The target was an XRE family transcriptional regulator from Streptomycetaceae: MEDLPESVDRHILDHRIILALKAIMDASGCTLHEAIDVFGVRYEQLRRDRPDDFQVSREEYGRNVYT

The starting binder was a nanobody (VHH): EVQLLESGGGEVQPGGSLRLSCAASGFTFSMYSMSWYRQAPGKQREWVSVIFSPGEAFYAESVKGRFTISRDNAKNTLYLQMSSLRAEDTAVYYCAKLVELDGGRLSLYWGQGTLVTVKP

The two are predicted to dock like this:
């Protein structure tokens, strides 16, 4: 199990996709594809476990966020 | 429509240098993270580098110190400066735009590729 920085979760919850990817890559030294996969897995975990901590709905997530 | 057109590939000797360009159109270039991938014959496409929209760059370990990704937002162009080239760098190089599909799903939109051959 990866030991992701707490900032990754905060970035995902706060709709900051680029910052989340940067934090994953910086912490893990991984490829972009690997960071994308980690992001997706953690995103779904957070939607399941902490749905009320998100600022936007699933449908709104990613809109107006530069990638 | 989104278009990505790579150029600058060619044949070089080991230790040589090339600069690849990717002309982008159909989207607001400055707002998107951009990346380079490459695919050698018979192998899977592999990540080379990414430049995020705030300008921070990351590199695959195999190219650190030899390749530099950059962008010129005024020209809608992504660059890859390659130096100290090796035979294993021979590949078709693709630029890619990071895109959001829906929810937490992210993906890449690919260009057509430009061939780099490092001769023995």
């Amino acid at each position: 199990m990866e030991d992701l920085p707490e900032s990754v979760d905060r970035h995902i919850l706060d709709h900051r996709i680029i910052l989340a990817l940067k934090a994953i890559m910086d912490a893990s030294g991984c490829t972009l594809h690997e960071a994308i996969d980690v992001f997706g897995v953690r995103y779904e975990q957070l939607r399941r476990d902490r749905p009320d901590d998100f600022q936007v709905s699933r449908e709104e997530y990613g809109r107006n966020v530069y990638t | 429509e989104v278009q990505l057109l790579e150029s600058g590939g060619g044949e070089v000797q080991p230790g040589g240098s090339l600069r690849l360009s990717c002309a982008a159109s159909g989207f607001t270039f400055s707002m998107y993270s951009m990346s380079w991938y490459r695919q050698a014959p018979g192998k899977q496409r592999e990540w080379v580098s990414v430049i995020f929209s705030p300008g921070e760059a990351f590199y695959a370990e195999s190219v650190k110190g030899r390749f530099t990704i950059s962008r010129d937002n005024a020209k809608n162009t992504l660059y890859l400066q390659m130096s100290s080239l090796r035979a294993e760098d021979t590949a078709v190089y693709y630029c890619a735009k990071l895109v959001e599909l829906d929810g937490g799903r992210l993906s890449l939109y690919w260009g057509q590729g430009t061939l780099v051959t490092v001769k023995p």

The site comprised a largely hydrophobic helical surface (target I17, I18, L21, M25, L32, I36 and F39), bordered by K22, D26 and H33, and a loop running through Y61 to T67. Binder W47, V50, F52 and F58 gathered around target M25, while E56 formed a salt bridge with target K22. In CDR3, L98 and L106 met target I36, and in CDR1, M31 rested against target Y66. Residues are numbered sequentially along each chain, not by an antibody scheme.

All structures and binding effects reported here were computed, not measured. Each trial modified the best design so far, termed the incumbent.

In trial 1, adopting G103W was predicted to leave the target held about as tightly as before. This CDR3 glycine had only grazed target Y43, R58 and Y61. Tryptophan lay against R58 and binder F52 reached target L32, but binder Y37 lost its packing on target H33. The starting design remained the incumbent.

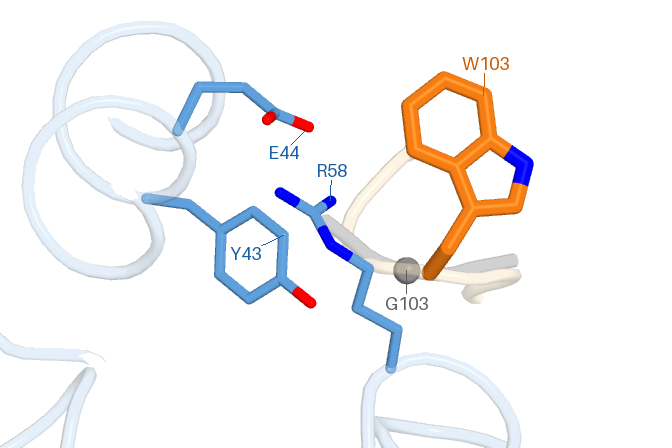
G103W is shown beside target Y43, E44 and R58, with the old side chain in gray, the new one in orange and target residues in blue. The close-ups each come from a single predicted structure, whose polar contacts are dashed; some don't hold up in repeat predictions, and the text doesn't count them.

Trial 2 compared S53I with the incumbent, and neither was clearly the better predicted binder. The CDR2 serine had brushed target I18 and Y66. Isoleucine made a backbone hydrogen bond to target K22, which requires no particular side chain, and binder Y37 again ceased to pack against target H33.

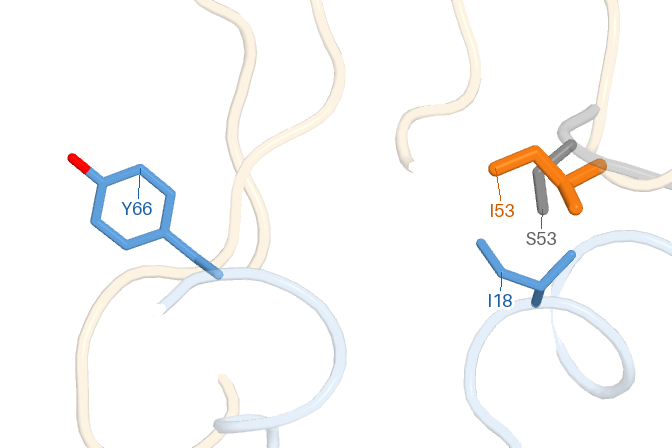
S53I is shown with target I18 and Y66.

In trial 3, S33E appeared to lower predicted affinity. The CDR1 serine had sat just within reach of target I18 and T67, and the variant could not be placed reliably on the target. A longer, charged side chain may have been hard to accommodate there.

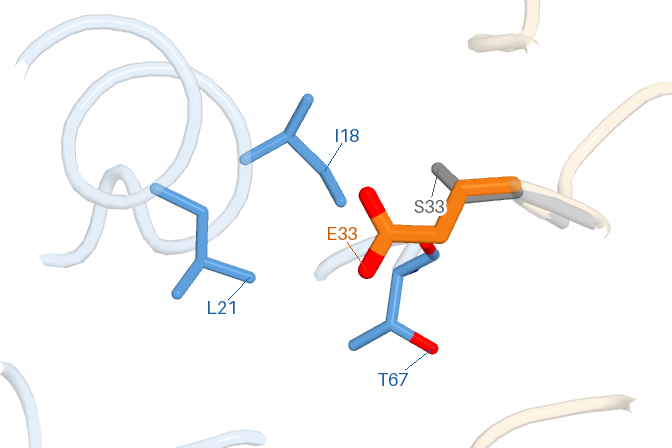
S33E is shown laid onto the earlier design's pose, near target I18, L21 and T67.

With L108Q, in trial 4, the target was expected to be held more weakly. The CDR3 leucine had touched target L32 and H33 only lightly, yet glutamine left the binding arrangement uncertain. Hydrophobicity here may have mattered more than the sparse contacts suggested.

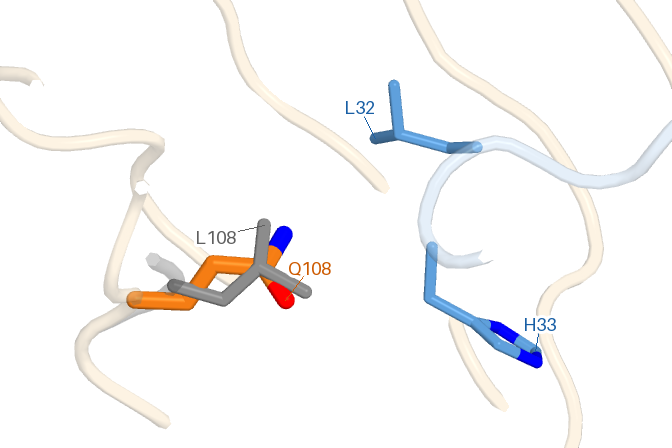
L108Q is shown with target L32 and H33.

Trial 5 set P54D against the incumbent, and the variant was by far the better predicted binder. The CDR2 proline had scarcely reached target I18 and K22, whereas aspartate formed a salt bridge with K22. Binder Y37 also gained a hydrogen bond to the backbone of target H33. A second acidic partner for the lysine, alongside binder E56, plausibly explained the gain, and P54D was carried forward.

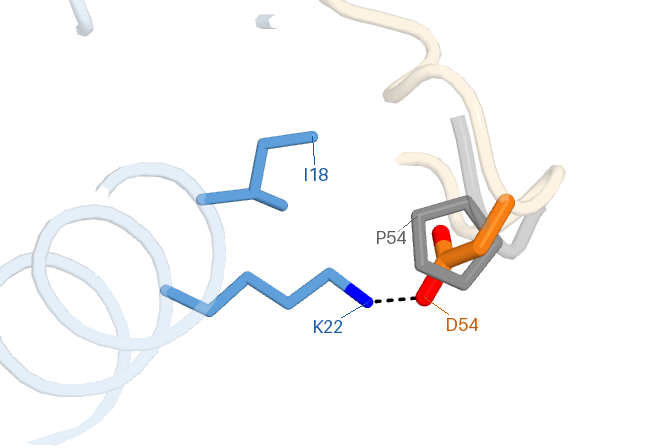
P54D is shown with target I18 and K22.

In trial 6, L106D seemed to leave computed affinity far lower. The CDR3 leucine had nestled among target I17, L21, I36 and F39, and no dependable complex emerged with aspartate. Burying a carboxylate among these nonpolar residues was probably too costly.

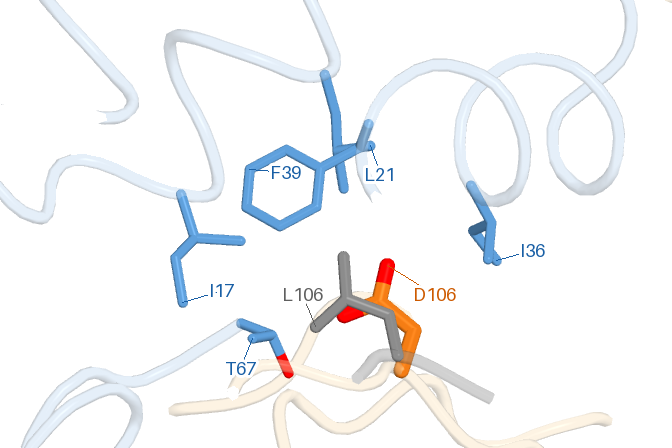
L106D is shown superimposed on the earlier design's pose, with target I17, L21, I36, F39 and T67.

Adopting D102G in trial 7 was predicted to tighten binding greatly. Neither residue made steady contact with the target from this CDR3 position. Elsewhere, binder M31 gained a backbone-to-backbone hydrogen bond with target T67 as binder L98 lost its backbone bond to that residue, and binder D54 and L108 settled against target I18 and I36, respectively. The benefit was presumably indirect, perhaps arising from a loop conformation more accessible to glycine. D102G joined P54D in the incumbent.

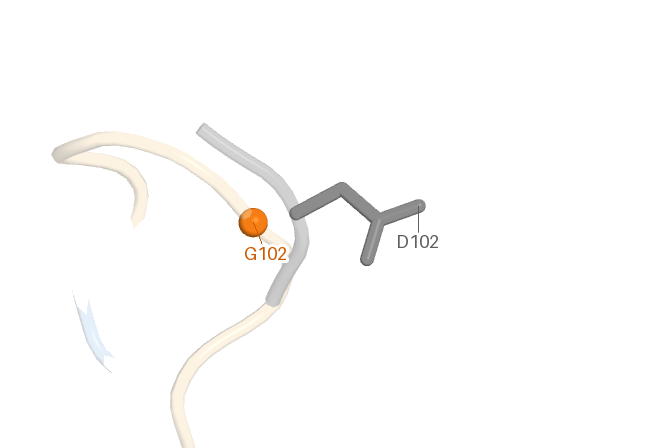
D102G is shown with no target residue close enough to be drawn.

Between the G102F variant of trial 8 and the incumbent, the better modelled binder was the incumbent. Phenylalanine added a contact with target E59 where glycine had no steady partner. Backbone freedom thus appeared more valuable here than extra surface, consistent with glycine also outperforming aspartate.

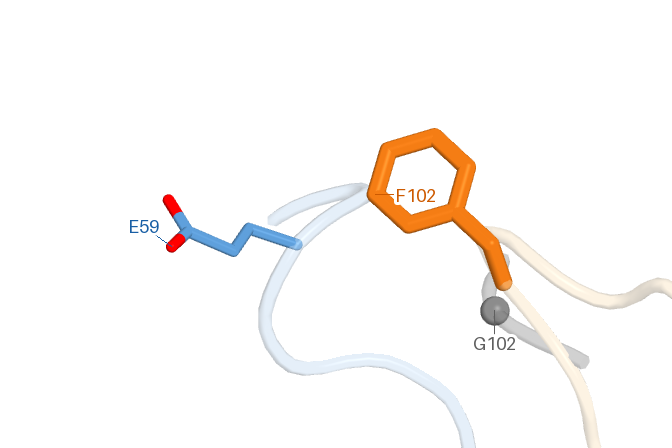
G102F is shown with target E59.

In trial 9, Y32D appeared to reduce predicted affinity sharply. The CDR1 tyrosine had only skimmed target T67. Aspartate hydrogen-bonded to it, but binder D54 lost contact with target I18. The new bond may have been outweighed by the added negative charge or by the loss of the ring's structural support.

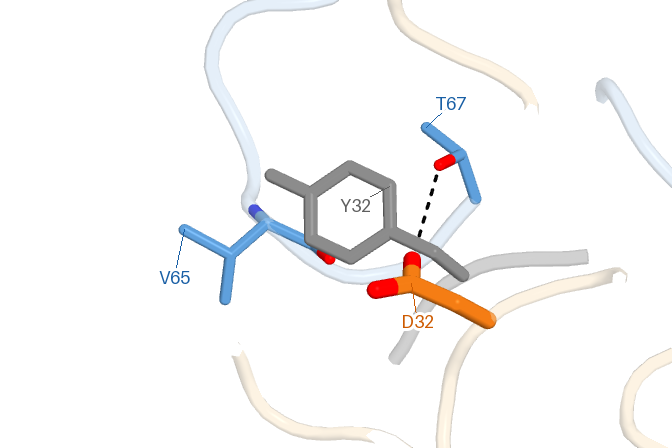
Y32D is shown with target V65 and T67.

With F58E, in trial 10, the target was expected to be held far more weakly. The CDR2 phenylalanine had spanned target K22, M25 and D26. Glutamate kept only the M25 packing and brought its negative charge close to that of D26. Binder F52 and D54 also lost contact with target L21 and I18, respectively.

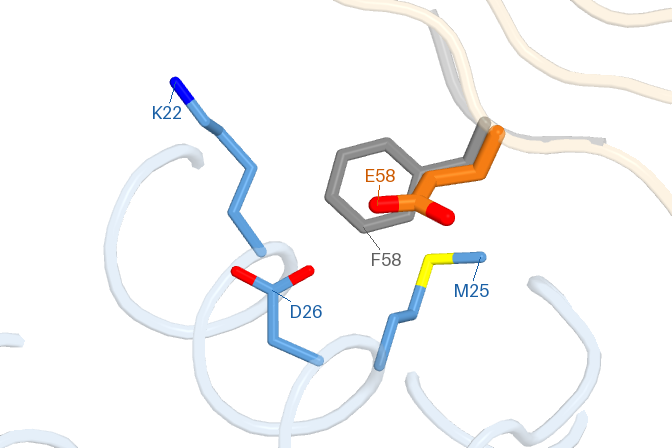
F58E is shown with target K22, M25 and D26.

Trial 11 compared F58L with the incumbent, which was much the better predicted binder. Leucine likewise retained only target M25, while binder F52 drew away from target L21 and M25, and binder D54 from target I18. Since an uncharged replacement also fared badly, the common cause at position 58 was probably the loss of the broad aromatic ring.

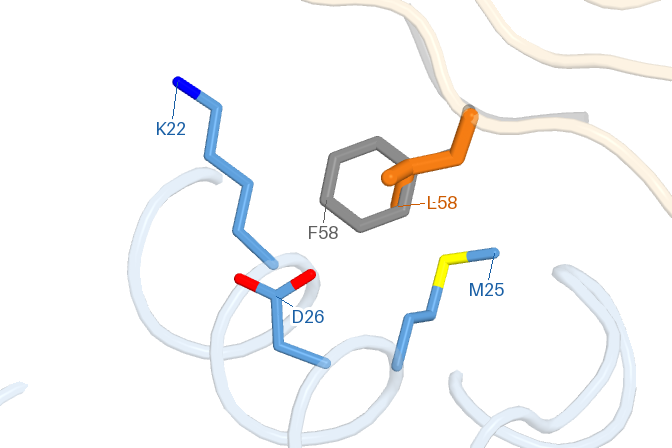
F58L is shown with target K22, M25 and D26.

Trial 12 repeated S53I, now alongside P54D+D102G, and it seemed to lower computed affinity. Serine by this stage lay against target Y66, and isoleucine extended that contact to T67. However, binder E56 approached the like-charged target D26, and binder D54 lost target I18. A mutation that had been neutral was therefore unfavorable in this background, possibly because it disturbed the adjacent aspartate.

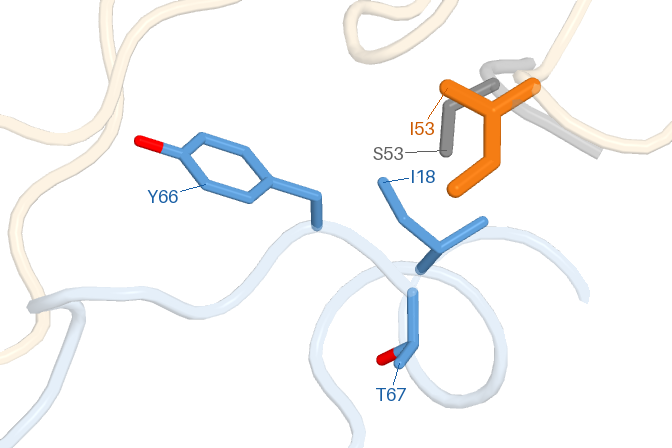
S53I is shown with target I18, Y66 and T67.

Adopting F52E+E56Q in trial 13 was predicted to weaken binding greatly. Binder F52 had covered target I18, L21, K22 and M25, whereas glutamate merely brushed R16, I18 and L19. Glutamine at 56 gave up the K22 salt bridge and found no steady partner. The binder shifted, gaining contacts with target I18 and L32 but losing CDR1 packing on Y66 and backbone bonds to T67. The effects of the two mutations could not be separated.

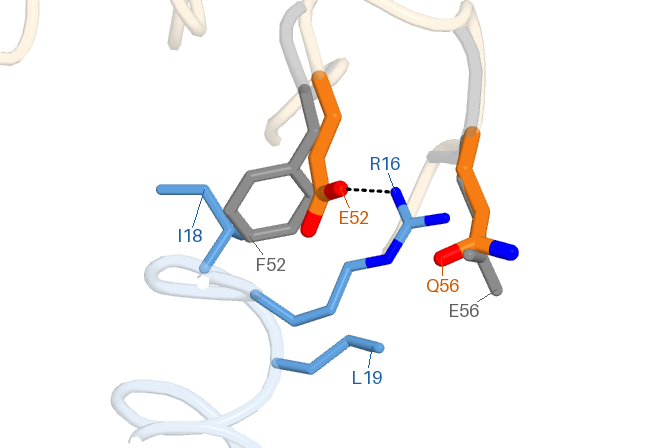
F52E+E56Q is shown with the old binder laid onto the new pose, near target R16, I18 and L19.

Of the S30M variant in trial 14 and the incumbent, neither stood out as the better predicted binder. Serine and methionine both made only glancing contact with target Y66, suggesting that this CDR1 position was peripheral. Serine was retained.

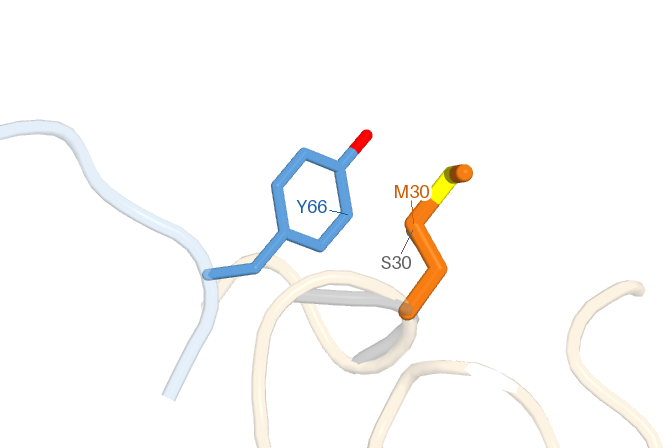
S30M is shown with target Y66.

In trial 15, L108I appeared to leave modelled affinity far lower. Both isomers contacted target I36, but the variant lost the backbone bond between binder M31 and target T67, and the contact between binder D54 and target I18. Branching nearer the backbone may have altered how CDR3 sat. Taken with L108Q, this suggested that both shape and hydrophobicity mattered.

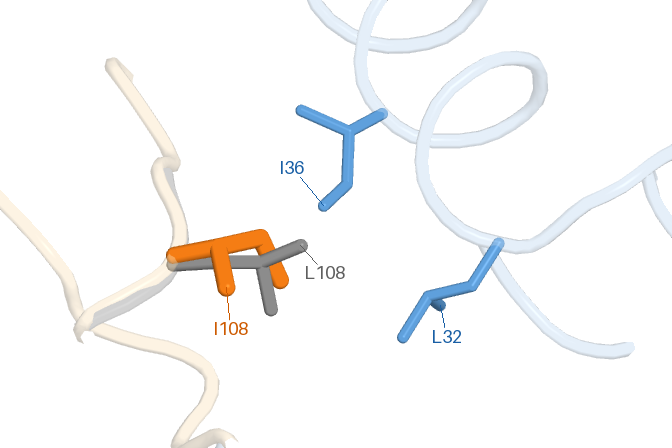
L108I is shown with target L32 and I36.

With V50P, in trial 16, a far weaker hold on the target was predicted. Valine had rested against target L32, and the proline variant had no well-defined placement. Proline lacks a backbone hydrogen-bond donor and may have distorted the strand leading to binder F52.

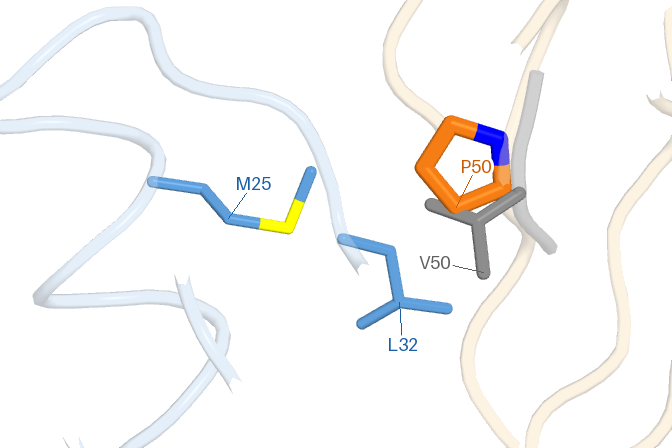
V50P is shown with target M25 and L32.

Trial 17 set D54S against the incumbent, and the incumbent was the better predicted binder by a wide margin. Serine lost the salt bridge to target K22 and the packing against I18. Binder Y32 gained contact with target Y66, but binder M31 lost its backbone bond to target T67. With both proline and serine far behind aspartate, the charge pair was the likely source of its advantage.

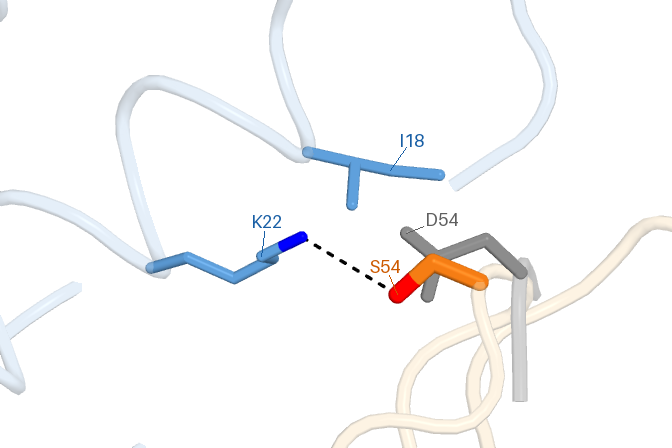
D54S is shown with target I18 and K22.

In trial 18, Y32R+E100A seemed to raise predicted affinity. Where tyrosine had hardly reached target T67, arginine hydrogen-bonded to it and to the backbone of target V65. In CDR3, alanine kept glutamate's contact with target G62 but gave up its hydrogen bond to T67. Together with Y32D, the result suggested that this end of the target preferred a more positive partner, although neither mutation was tested alone. Both were carried forward.

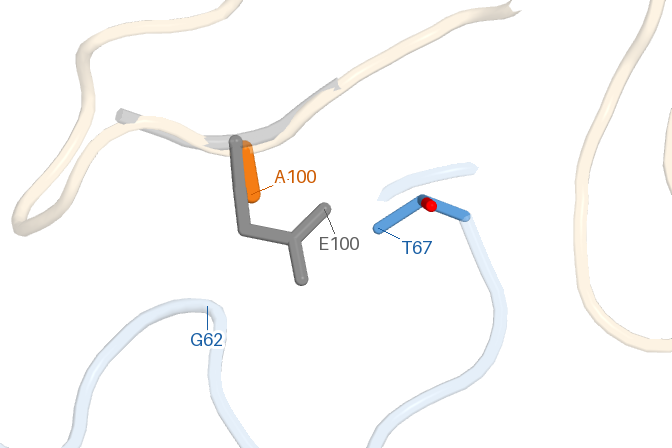
E100A is shown with target G62 and T67.

Adopting G103D in trial 19 was expected to leave the target held about equally tightly. Glycine had shared a backbone hydrogen bond with target Y61. Aspartate instead hydrogen-bonded to target Y43 and engaged R58 through packing, a backbone bond and a salt bridge, but it also lay near the acidic target E44. Repulsion and the lost Y61 bond may have cancelled the gains, and glycine was retained.

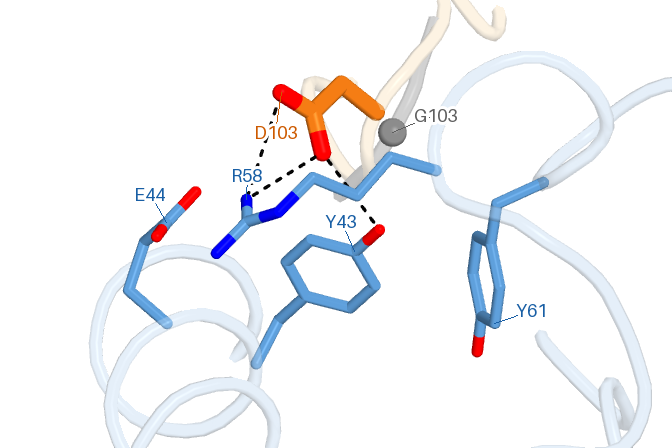
G103D is shown with target Y43, E44, R58 and Y61.

The best design overall carried Y32R+P54D+E100A+D102G. Its interface was modelled with confidence, and it was predicted to bind far better than the starting design.

Its sequence was: EVQLLESGGGEVQPGGSLRLSCAASGFTFSMRSMSWYRQAPGKQREWVSVIFSDGEAFYAESVKGRFTISRDNAKNTLYLQMSSLRAEDTAVYYCAKLVALGGGRLSLYWGQGTLVTVKP

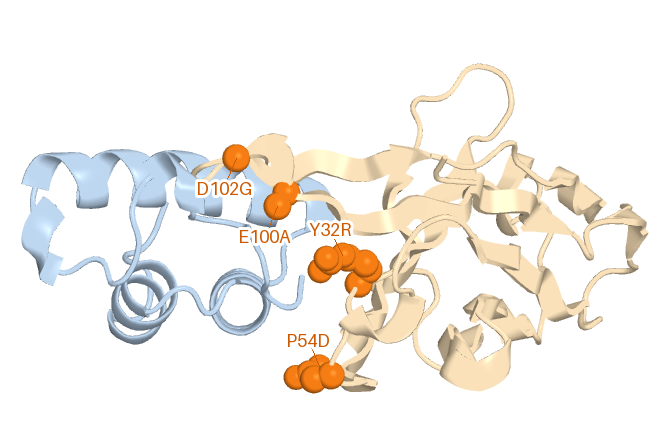
The whole final complex is shown with the target in pale blue, the binder in pale orange and the side chains that differ from the start as orange spheres.

Overall, the predictions favored a hydrophobic binder face against the target helices, with phenylalanine at 58, valine at 50 and leucines at 106 and 108. F52, changed only together with E56, lay centrally in that face, and Y37, W47 and L98 contributed contacts but were not varied. Target K22 was best served by aspartate at binder position 54, with E56 as a second partner. Near the target's terminal loop, the predictions favored binder R32 together with A100 and intact backbone bonds from M31 and S33 to target T67. Glycine was preferred at binder position 102 despite making no steady contact.

The changes to avoid, by the same predictions, were acidic residues at binder positions 32, 33, 58 and 106, proline at 50, isoleucine at 53 beside D54, and even conservative replacements of F58 or L108. The larger side chains tried at 30 and 103 were tolerated but brought no predicted gain.